The target is a nucleotide-binding universal stress UspA family protein from Deinococcus.

Target sequence: MYRHVLVPTDFSAVSDLATRHACDLVRALGGQLTLLHLLEGPAADPEEAQVQLERLRRYARRPPTLLTRHCAPEGVVSSILTCLSEQRADLIVVGATGQGRSGSLSSVARELAFHASVPVHVVPAALTRTTAPPSGWRNIVQPT

Starting nanobody sequence: EVQLVESGGGLVQAGGSLRLSCVASGIFDIKNFHAWYRQPPGNERDWVATIFKKKGFYADSVKGRFTVSRDNAKNTLYLQMNSLEPEDTATYYCWDEENSIWGQGTLVTVSS

Co-folded model of the target and the binder:
Amino acid sequence: MYRHVLVPTDFSAVSDLATRHACDLVRALGGQLTLLHLLEGPAADPEEAQVQLERLRRYARRPPTLLTRHCAPEGVVSSILTCLSEQRADLIVVGATGQGRSGSLSSVARELAFHASVPVHVVPAALTRTTAPPSGWRNIVQPT
Amino acid sequence: EVQLVESGGGLVQAGGSLRLSCVASGIFDIKNFHAWYRQPPGNERDWVATIFKKKGFYADSVKGRFTVSRDNAKNTLYLQMNSLEPEDTATYYCWDEENSIWGQGTLVTVSS
Repeated sequence: MYRHVLVPTDFSAVSDLATRHACDLVRALGGQLTLLHLLEGPAADPEEAQVQLERLRRYARRPPTLLTRHCAPEGVVSSILTCLSEQRADLIVVGATGQGRSGSLSSVARELAFHASVPVHVVPAALTRTTAPPSGWRNIVQPT
Repeated sequence: EVQLVESGGGLVQAGGSLRLSCVASGIFDIKNFHAWYRQPPGNERDWVATIFKKKGFYADSVKGRFTVSRDNAKNTLYLQMNSLEPEDTATYYCWDEENSIWGQGTLVTVSS
């Protein structure tokens, strides 16, 4: 049973799809969500990371934990696995890359699947946004 | 309780400019996130821009064309939109993260 889902994000479109999938899982199953961003290198902007994580938290019905960490010298996978252990998450959800070789997993997704002590959900990049408006469909926005 | 009211929308030709305003009945604290989102017809709301402290952050699709700013004395959030494209057509919403509230929206229509 997935009680705590960890989602690493680099704020890419594929990573956003993974975040939305994890939000849907937690909504359906109950549980906690942690969004993790790794700051890579001295040029990384912590305020940009904060803004982007806040943008993503909107997809969750219950407030997720938002974490920013500096990437360890051992690299991205090691940093994610360390966070997995510290947060005691029991599922990782990551985006897959379709770029380059058709259908290939990113090196991060492959390494996580091989080394993680918990299941890894890999969300494909194949989802496409529809631009056709549904007839008669409207969001009802309640004022607060 | 905080209320947000957007204004400044309208019909504009491609390449044109508009400035949207969002007036708040509460405090625009510089420590908080204040944002613009937009909802194109028949689509979900998309993030446009956020002001955090004194710094603006933008979606890639609007970077270089839109500028978010805040006037704390007037409790007003602004979105300056330049070089408008038909793809910018949407209802634009002000968002206050601290209170988790939306404004009512203001419609922007960009015609070719």

Every structure and effect described here comes from computational prediction, not measurement.

## Round 1: Positions 57 and 97

The call for Phe57Lys with Glu97Arg, numbered sequentially along the nanobody, is that predicted binding is sharply down. In the parent, meaning the best design so far, Phe57 of CDR2 rests against target Glu47, Glu48 and Val51. Glu97 of CDR3 forms a salt bridge with target Arg57 but also lies near target Glu54.

The variant has no reliable placement. Arginine might suit Glu54, yet it would repel Arg57, and lysine gives up an aromatic surface, so either swap could be responsible. The starting design remains the parent.

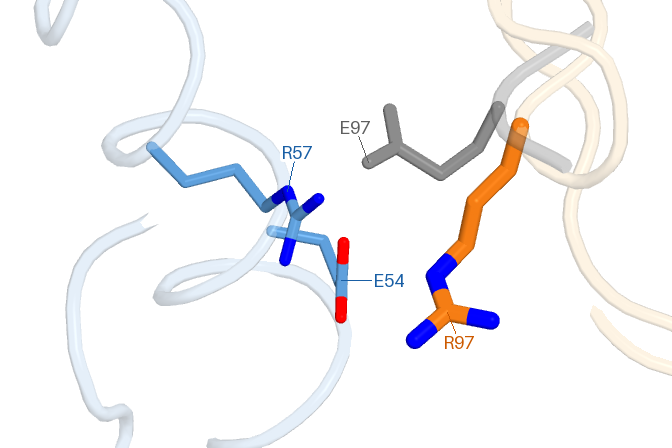
Glu97Arg near target Glu54 and Arg57, overlaid on the parent's pose, with the old side chain gray, the new one orange and target residues blue. These views use one predicted model apiece and draw its polar contacts as dashes; only those that persist from model to model count as bonds in the text.

## Round 2: Positions 50, 57 and 100

Thr50His, Phe57Tyr and Ser100Thr likely make a far poorer binder than the parent. Binder Thr50 and Phe57 both touch target Val51, while Ser100 has no steady partner. The variant cannot be placed with confidence and is dropped. Histidine may be too bulky beside Val51, though three simultaneous swaps leave the cause open.

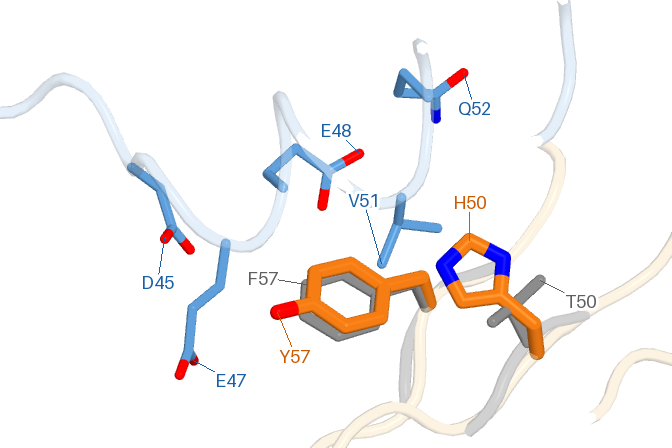
Phe57Tyr and Thr50His on the parent's pose, near target Glu47, Glu48 and Val51.

## Round 3: Positions 57 and 97

Carrying Phe57Tyr and Glu97Phe, the binder is predicted to engage the target much less readily. Its new contacts are uncertain. Tyrosine retains the ring that lies against target Val51, but phenylalanine cannot replace the salt bridge from binder Glu97 to target Arg57. That lost charge pair is one plausible cost, and the parent stands.

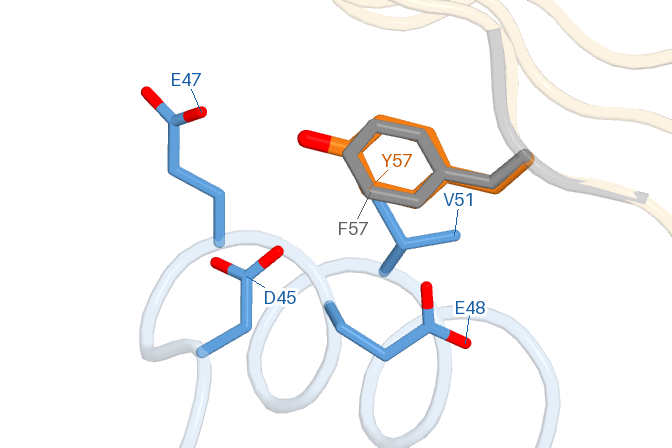
Phe57Tyr on the parent's pose, with target Asp45, Glu47, Glu48 and Val51.

## Round 4: Positions 53 and 101

The Lys53Arg and Ile101Asp swaps greatly reduce predicted affinity. Binder Lys53 pairs with target Glu47, and arginine keeps the charge needed to do so. Binder Ile101 has no consistent target contact. The old contacts therefore do not explain the drop, and the variant yields no trustworthy new ones. Neither swap is kept.

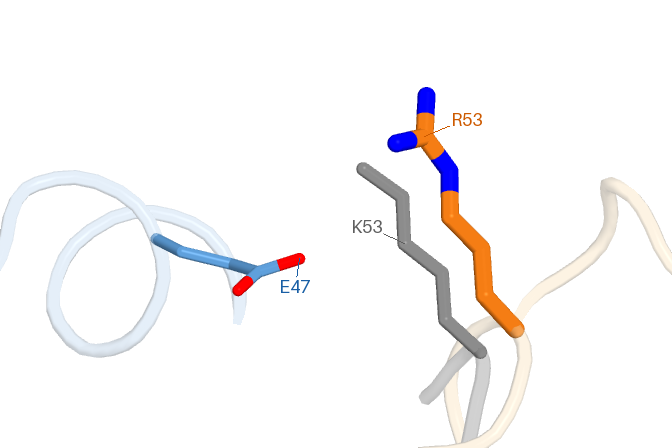
Lys53Arg beside target Glu47.

## Round 5: Positions 33, 52 and 57

For Phe33Ala, Phe52Tyr and Phe57Tyr, computed binding is far down. Binder Phe33, in CDR1, covers target Gln50, Val51 and Glu54, while binder Phe52 meets Glu47, Gln50 and Val51 on the same helix. No dependable complex emerges. Alanine removes a ring from this patch and the tyrosines add hydroxyls that need room and partners, any of which may hurt. The parent is unchanged.

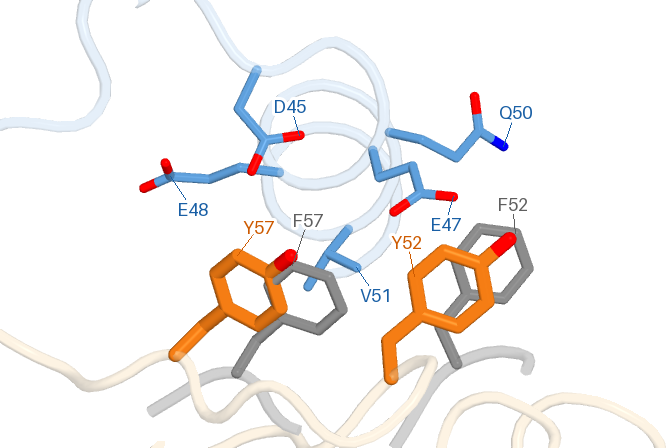
Phe57Tyr and Phe52Tyr near target Glu47, Glu48, Gln50 and Val51.

## Round 6: Positions 57, 95 and 96

Phe57Tyr, Trp95Asp and Asp96Val likely give a better binder than the parent. Tyr57 still lies against target Glu48 and Val51 and now hydrogen bonds to Glu47. In CDR3, Trp95 has no steady target contact, whereas Asp95 sits against target Arg58 and forms a salt bridge with it. Position 96 has no regular partner before or after.

The binder also shifts. Its Tyr37 gains a hydrogen bond to the backbone of target Arg55, and target Arg20 gains packing from binder Glu44 and a hydrogen bond with the backbone of binder Arg45. The salt bridge from binder Lys55 to target Asp45 is lost.

Pairing a carboxylate with Arg58 is an attractive explanation, especially as Tyr57 has appeared in three losing combinations, but no swap is isolated. All three pass into the new parent.

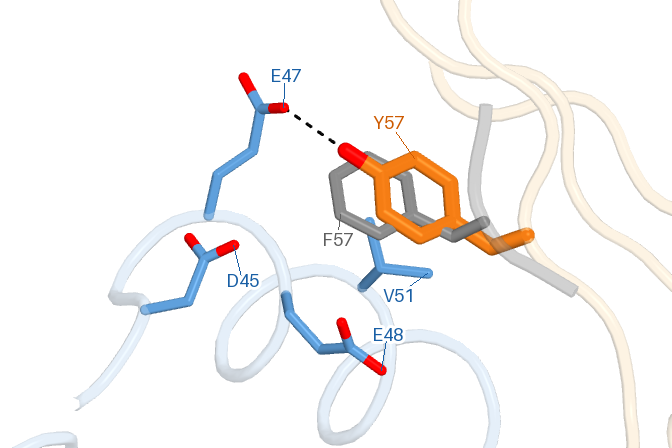
Phe57Tyr with target Asp45, Glu47, Glu48 and Val51.

## Round 7: Positions 52 and 57

With Phe52His and Tyr57Ile, the nanobody is expected to bind far less readily. Both parent rings contact target Glu47 and Val51, while the variant finds no convincing position. Isoleucine cannot supply the tyrosine's hydrogen bond, and histidine is smaller and more polar than phenylalanine, so this patch probably loosens. Both swaps are discarded.

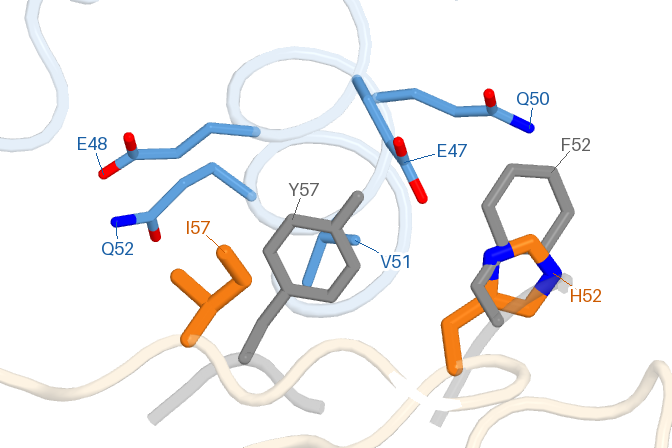
Tyr57Ile and Phe52His near target Glu47, Glu48, Gln50 and Val51.

## Round 8: Positions 50 and 57

The Thr50Ile and Tyr57Ser swaps strongly reduce modelled affinity. Both original residues touch target Val51, and the contacts of their replacements are unresolved. Serine has a hydroxyl, but probably lacks the reach to offer it to target Glu47. Isoleucine's extra hydrocarbon does not rescue the pair and could itself crowd the site. The parent stays.

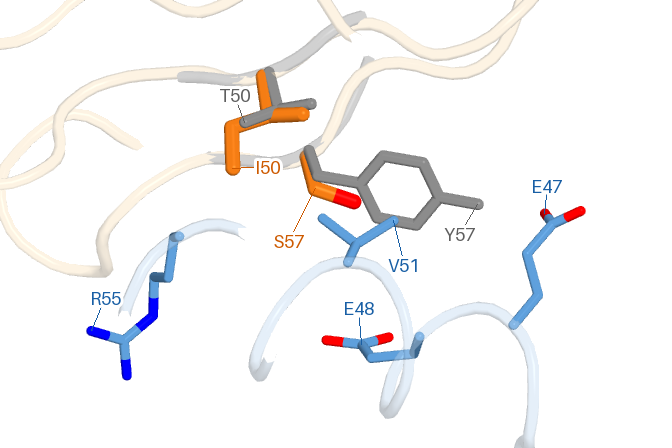
Tyr57Ser and Thr50Ile on the parent's pose, with target Glu47, Glu48, Val51 and Arg55.

## Round 9: Positions 52, 57 and 95

The prediction for Phe52Tyr, Tyr57Phe and Asp95Trp is that binding falls steeply. Two swaps restore starting residues, removing the hydroxyl that bonds to target Glu47 and the charge that pairs with target Arg58. The other adds a hydroxyl to a ring lying against Glu47 and Val51. With no reliable structure, these possible costs cannot be separated, and none of the swaps is retained.

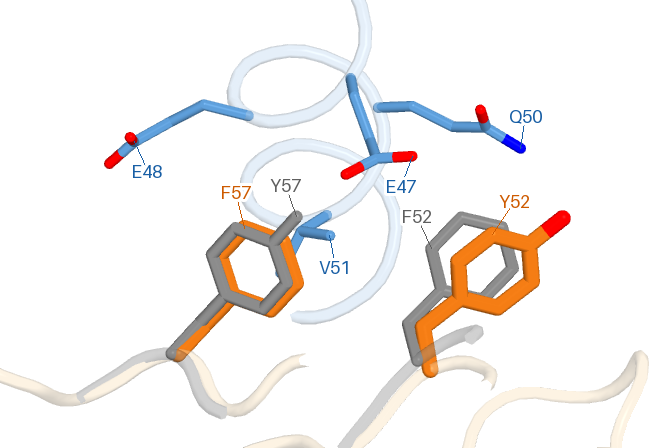
Tyr57Phe and Phe52Tyr on the parent's pose, near target Glu47, Glu48, Gln50 and Val51.

## Round 10: Positions 52 and 95

Phe52Leu and Asp95Gln likely leave a much poorer binder than the parent. Leu52 still touches target Glu47 and Val51, and Gln95 still touches target Arg58, but the neutral amide forms no salt bridge.

The binder moves, regaining the link from its Lys55 to target Asp45 while losing the round 6 contacts with target Arg20 and the Arg55 backbone. Keeping the same neighbours at the swapped positions is evidently not enough. The missing charge, the missing ring or the shift may matter, and the parent holds.

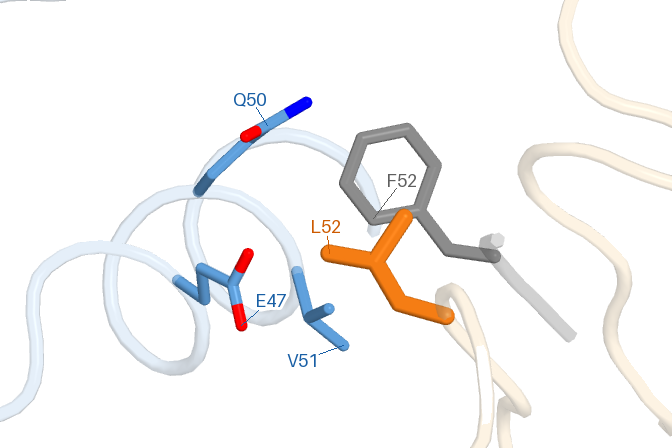
Phe52Leu beside target Glu47, Gln50 and Val51.

## Round 11: Positions 57, 95 and 99

Given Tyr57Phe, Asp95Trp and Asn99Arg, the binder is predicted to attach much less readily. The groups that bond to target Glu47 and pair with target Arg58 are again removed, and no clear binding mode appears. Binder Asn99 hydrogen bonds to Arg58 through its backbone, which arginine could also do, but a second positive charge nearby may be unwelcome. The variant is set aside.

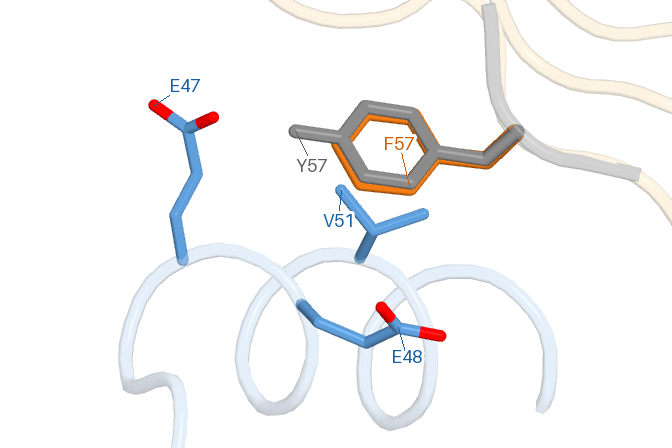
Tyr57Phe on the parent's pose, with target Glu47, Glu48 and Val51.

## Round 12: Positions 33, 50 and 53

The Phe33His, Thr50Gln and Lys53Ser swaps sharply lower expected affinity. Binder Lys53 only grazes target Glu47 in this parent, so suspicion falls more on the other two positions, which both meet target Val51. Histidine and glutamine may be poor companions for that nonpolar side chain, although the variant's geometry is too uncertain to confirm it. The parent continues.

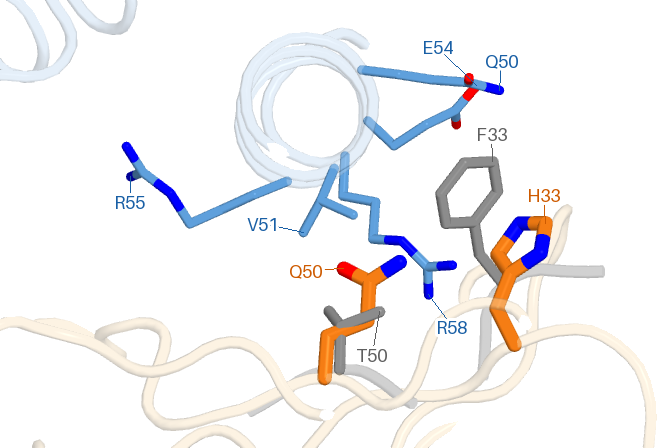
Phe33His and Thr50Gln near target Gln50, Val51, Glu54, Arg55 and Arg58.

## Round 13: Positions 33 and 50

The call for Phe33Val with Thr50Lys is a large fall in predicted binding. The variant has no settled placement. Valine is hydrophobic but probably too short to span target Gln50, Val51 and Glu54 as the ring does. Lysine brings a long, charged chain to where compact threonine meets Val51. Neither goes forward.

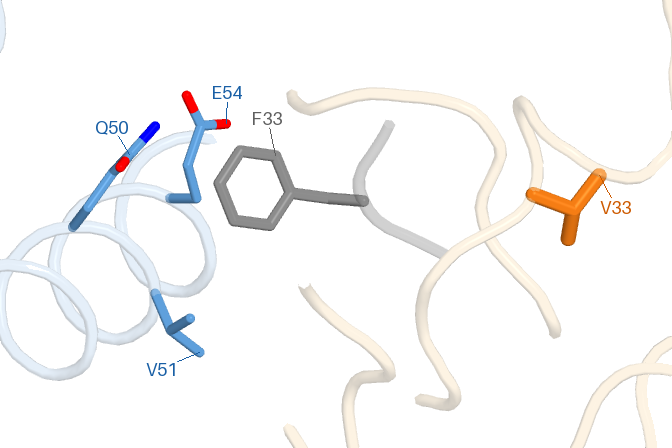
Phe33Val on the parent's pose, beside target Gln50, Val51 and Glu54.

## Round 14: Positions 50 and 100

Thr50Ser and Ser100Leu likely produce a far weaker binder than the parent. Ser50, lacking threonine's methyl group, loses steady contact with target Val51. Leu100 only brushes target Arg58, just as serine does. Elsewhere, binder Tyr57 loses its hydrogen bond to target Glu47, and binder Glu44 no longer lies against target Arg20.

These contacts suggest that even one methyl helps seat CDR2, though leucine may share the blame. The parent is kept.

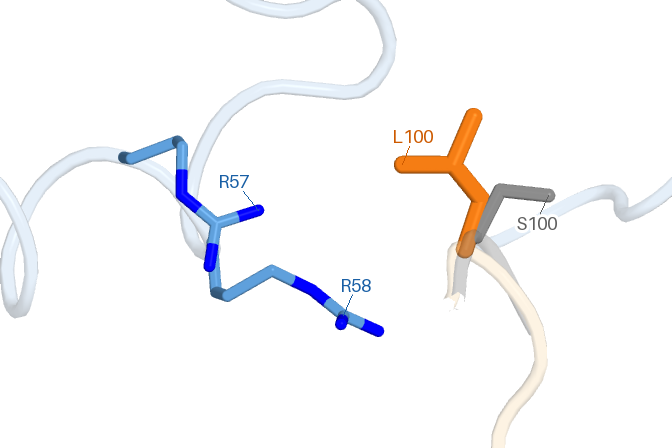
Ser100Leu near target Arg57 and Arg58, with the parent overlaid on the variant's pose.

## Round 15: Positions 33 and 50

Bearing Phe33Tyr and Thr50Glu, the nanobody is modelled as binding much less readily. Both swaps add polarity at positions that touch target Val51, and glutamate could also be repelled by acidic neighbours such as target Glu54. This is inference from the parent, since the variant's contacts are undefined. Both swaps are dropped.

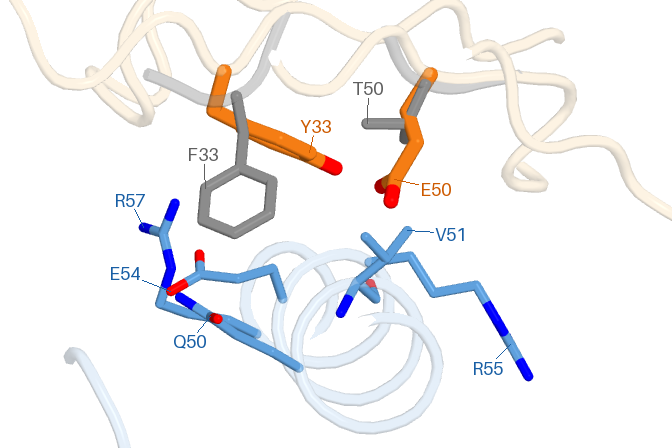
Phe33Tyr and Thr50Glu on the parent's pose, near target Gln50, Val51, Glu54 and Arg55.

## Round 16: Positions 50, 57 and 95

The Thr50Val, Tyr57Ser and Asp95Tyr swaps cut computed affinity severely. No credible arrangement results. Valine preserves threonine's shape beside target Val51, but serine removes a ring from the same patch and tyrosine removes the charge facing target Arg58. The result thus says little about valine alone, and the parent remains.

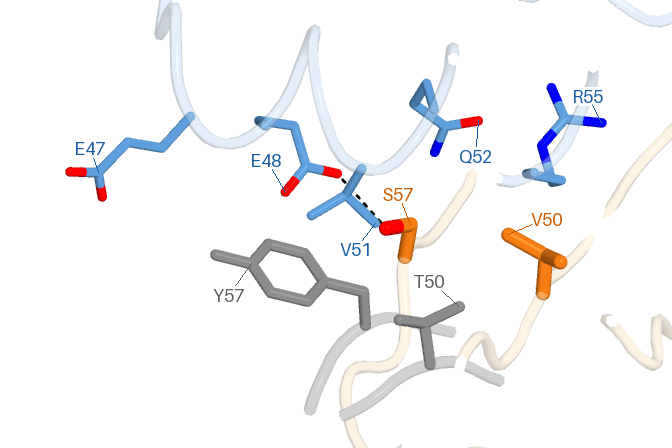
Tyr57Ser and Thr50Val near target Glu47, Glu48, Val51 and Arg55.

## Round 17: Positions 50 and 96

For Thr50Phe with Val96Asp, predicted binding is well down, by a large margin. A phenyl ring may not fit where threonine touches target Val51, though the variant cannot be positioned reliably. Binder Val96 has no steady target contact, so any effect there may be indirect, perhaps through the shape of CDR3. Neither swap is adopted.

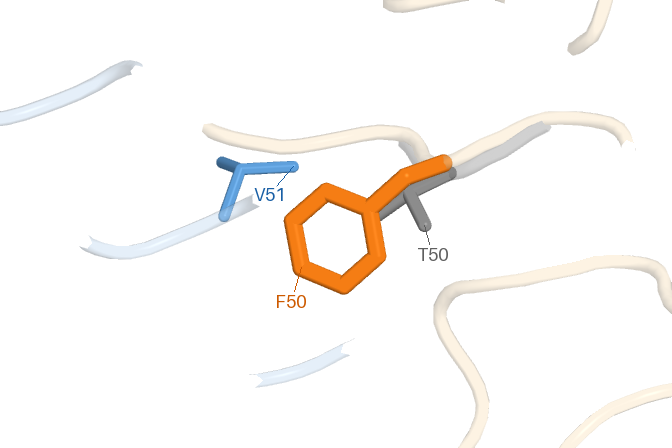
Thr50Phe on the parent's pose, beside target Val51.

## Round 18: Positions 95 and 100

Asp95Ser and Ser100Phe likely make a better binder than the parent. Ser95 gives up the salt bridge but still touches target Arg58 and hydrogen bonds to it. Where Ser100 merely skims Arg58, Phe100 spreads across target Arg57 and Arg58 and the following loop of Ala60, Arg61, Arg62 and Pro63. Binder Tyr37 also gains contact with target Tyr59, while binder Phe52 loses target Val51.

An aromatic ring suits alanine, proline and the hydrocarbon stems of arginines, and leucine in round 14 does not engage this loop. The broader packing plausibly drives the gain, although neither swap is tested alone. Both are kept.

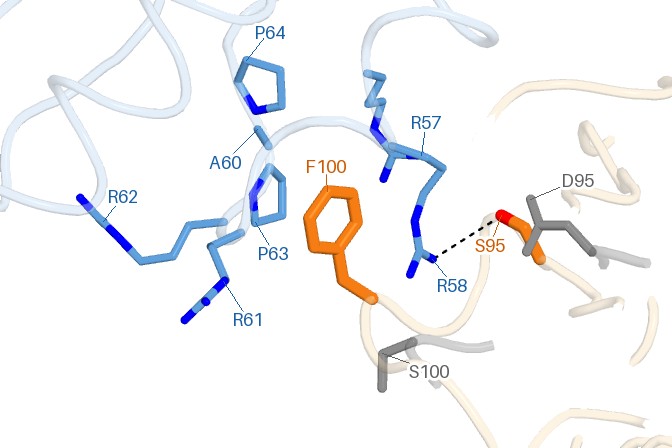
Ser100Phe and Asp95Ser with target Arg57, Arg58 and the loop from Ala60 to Pro64.

## What the target wants

The best design overall comes from round 18. It carries Phe57Tyr, Trp95Ser, Asp96Val and Ser100Phe and is predicted to bind far better than the start, with moderate confidence in the modelled interface.

Final sequence: EVQLVESGGGLVQAGGSLRLSCVASGIFDIKNFHAWYRQPPGNERDWVATIFKKKGYYADSVKGRFTVSRDNAKNTLYLQMNSLEPEDTATYYCSVEENFIWGQGTLVTVSS

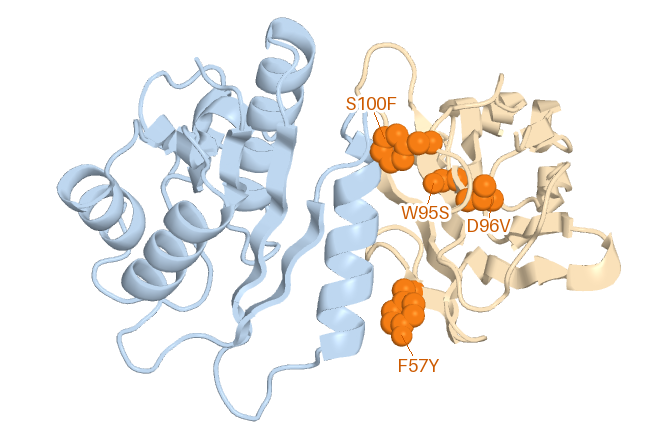
The final complex, with the target pale blue, the binder pale orange and side chains that differ from the start as orange spheres.

The predictions favor a binder that covers two adjoining patches. Along the target helix from Glu47 to Glu54, they favor phenylalanine at binder positions 33 and 52, compact threonine at 50 against target Val51, and tyrosine at 57, offering both a ring and a hydrogen bond to target Glu47.

Around target Arg58, they favor a small polar partner at binder position 95, either serine or aspartate, and an aromatic ring at 100 that reaches the target loop. Binder Val96 accompanies both gains without a steady contact of its own. Binder Tyr37, Trp102 and the backbones of Asn99 and Ile101 also hold Arg58. Other framework contacts go untested: binder Trp47 meets target Arg55 and Tyr59, and binder Glu44 and Asp46 pair with target Arg20.

The predictions disfavor combinations that shrink the binder's rings at 33, 52 or 57, add polarity at 33 or 52, replace Thr50 or Glu97, or put a larger neutral residue at 95. Every round changes several residues, so each positional preference remains an inference.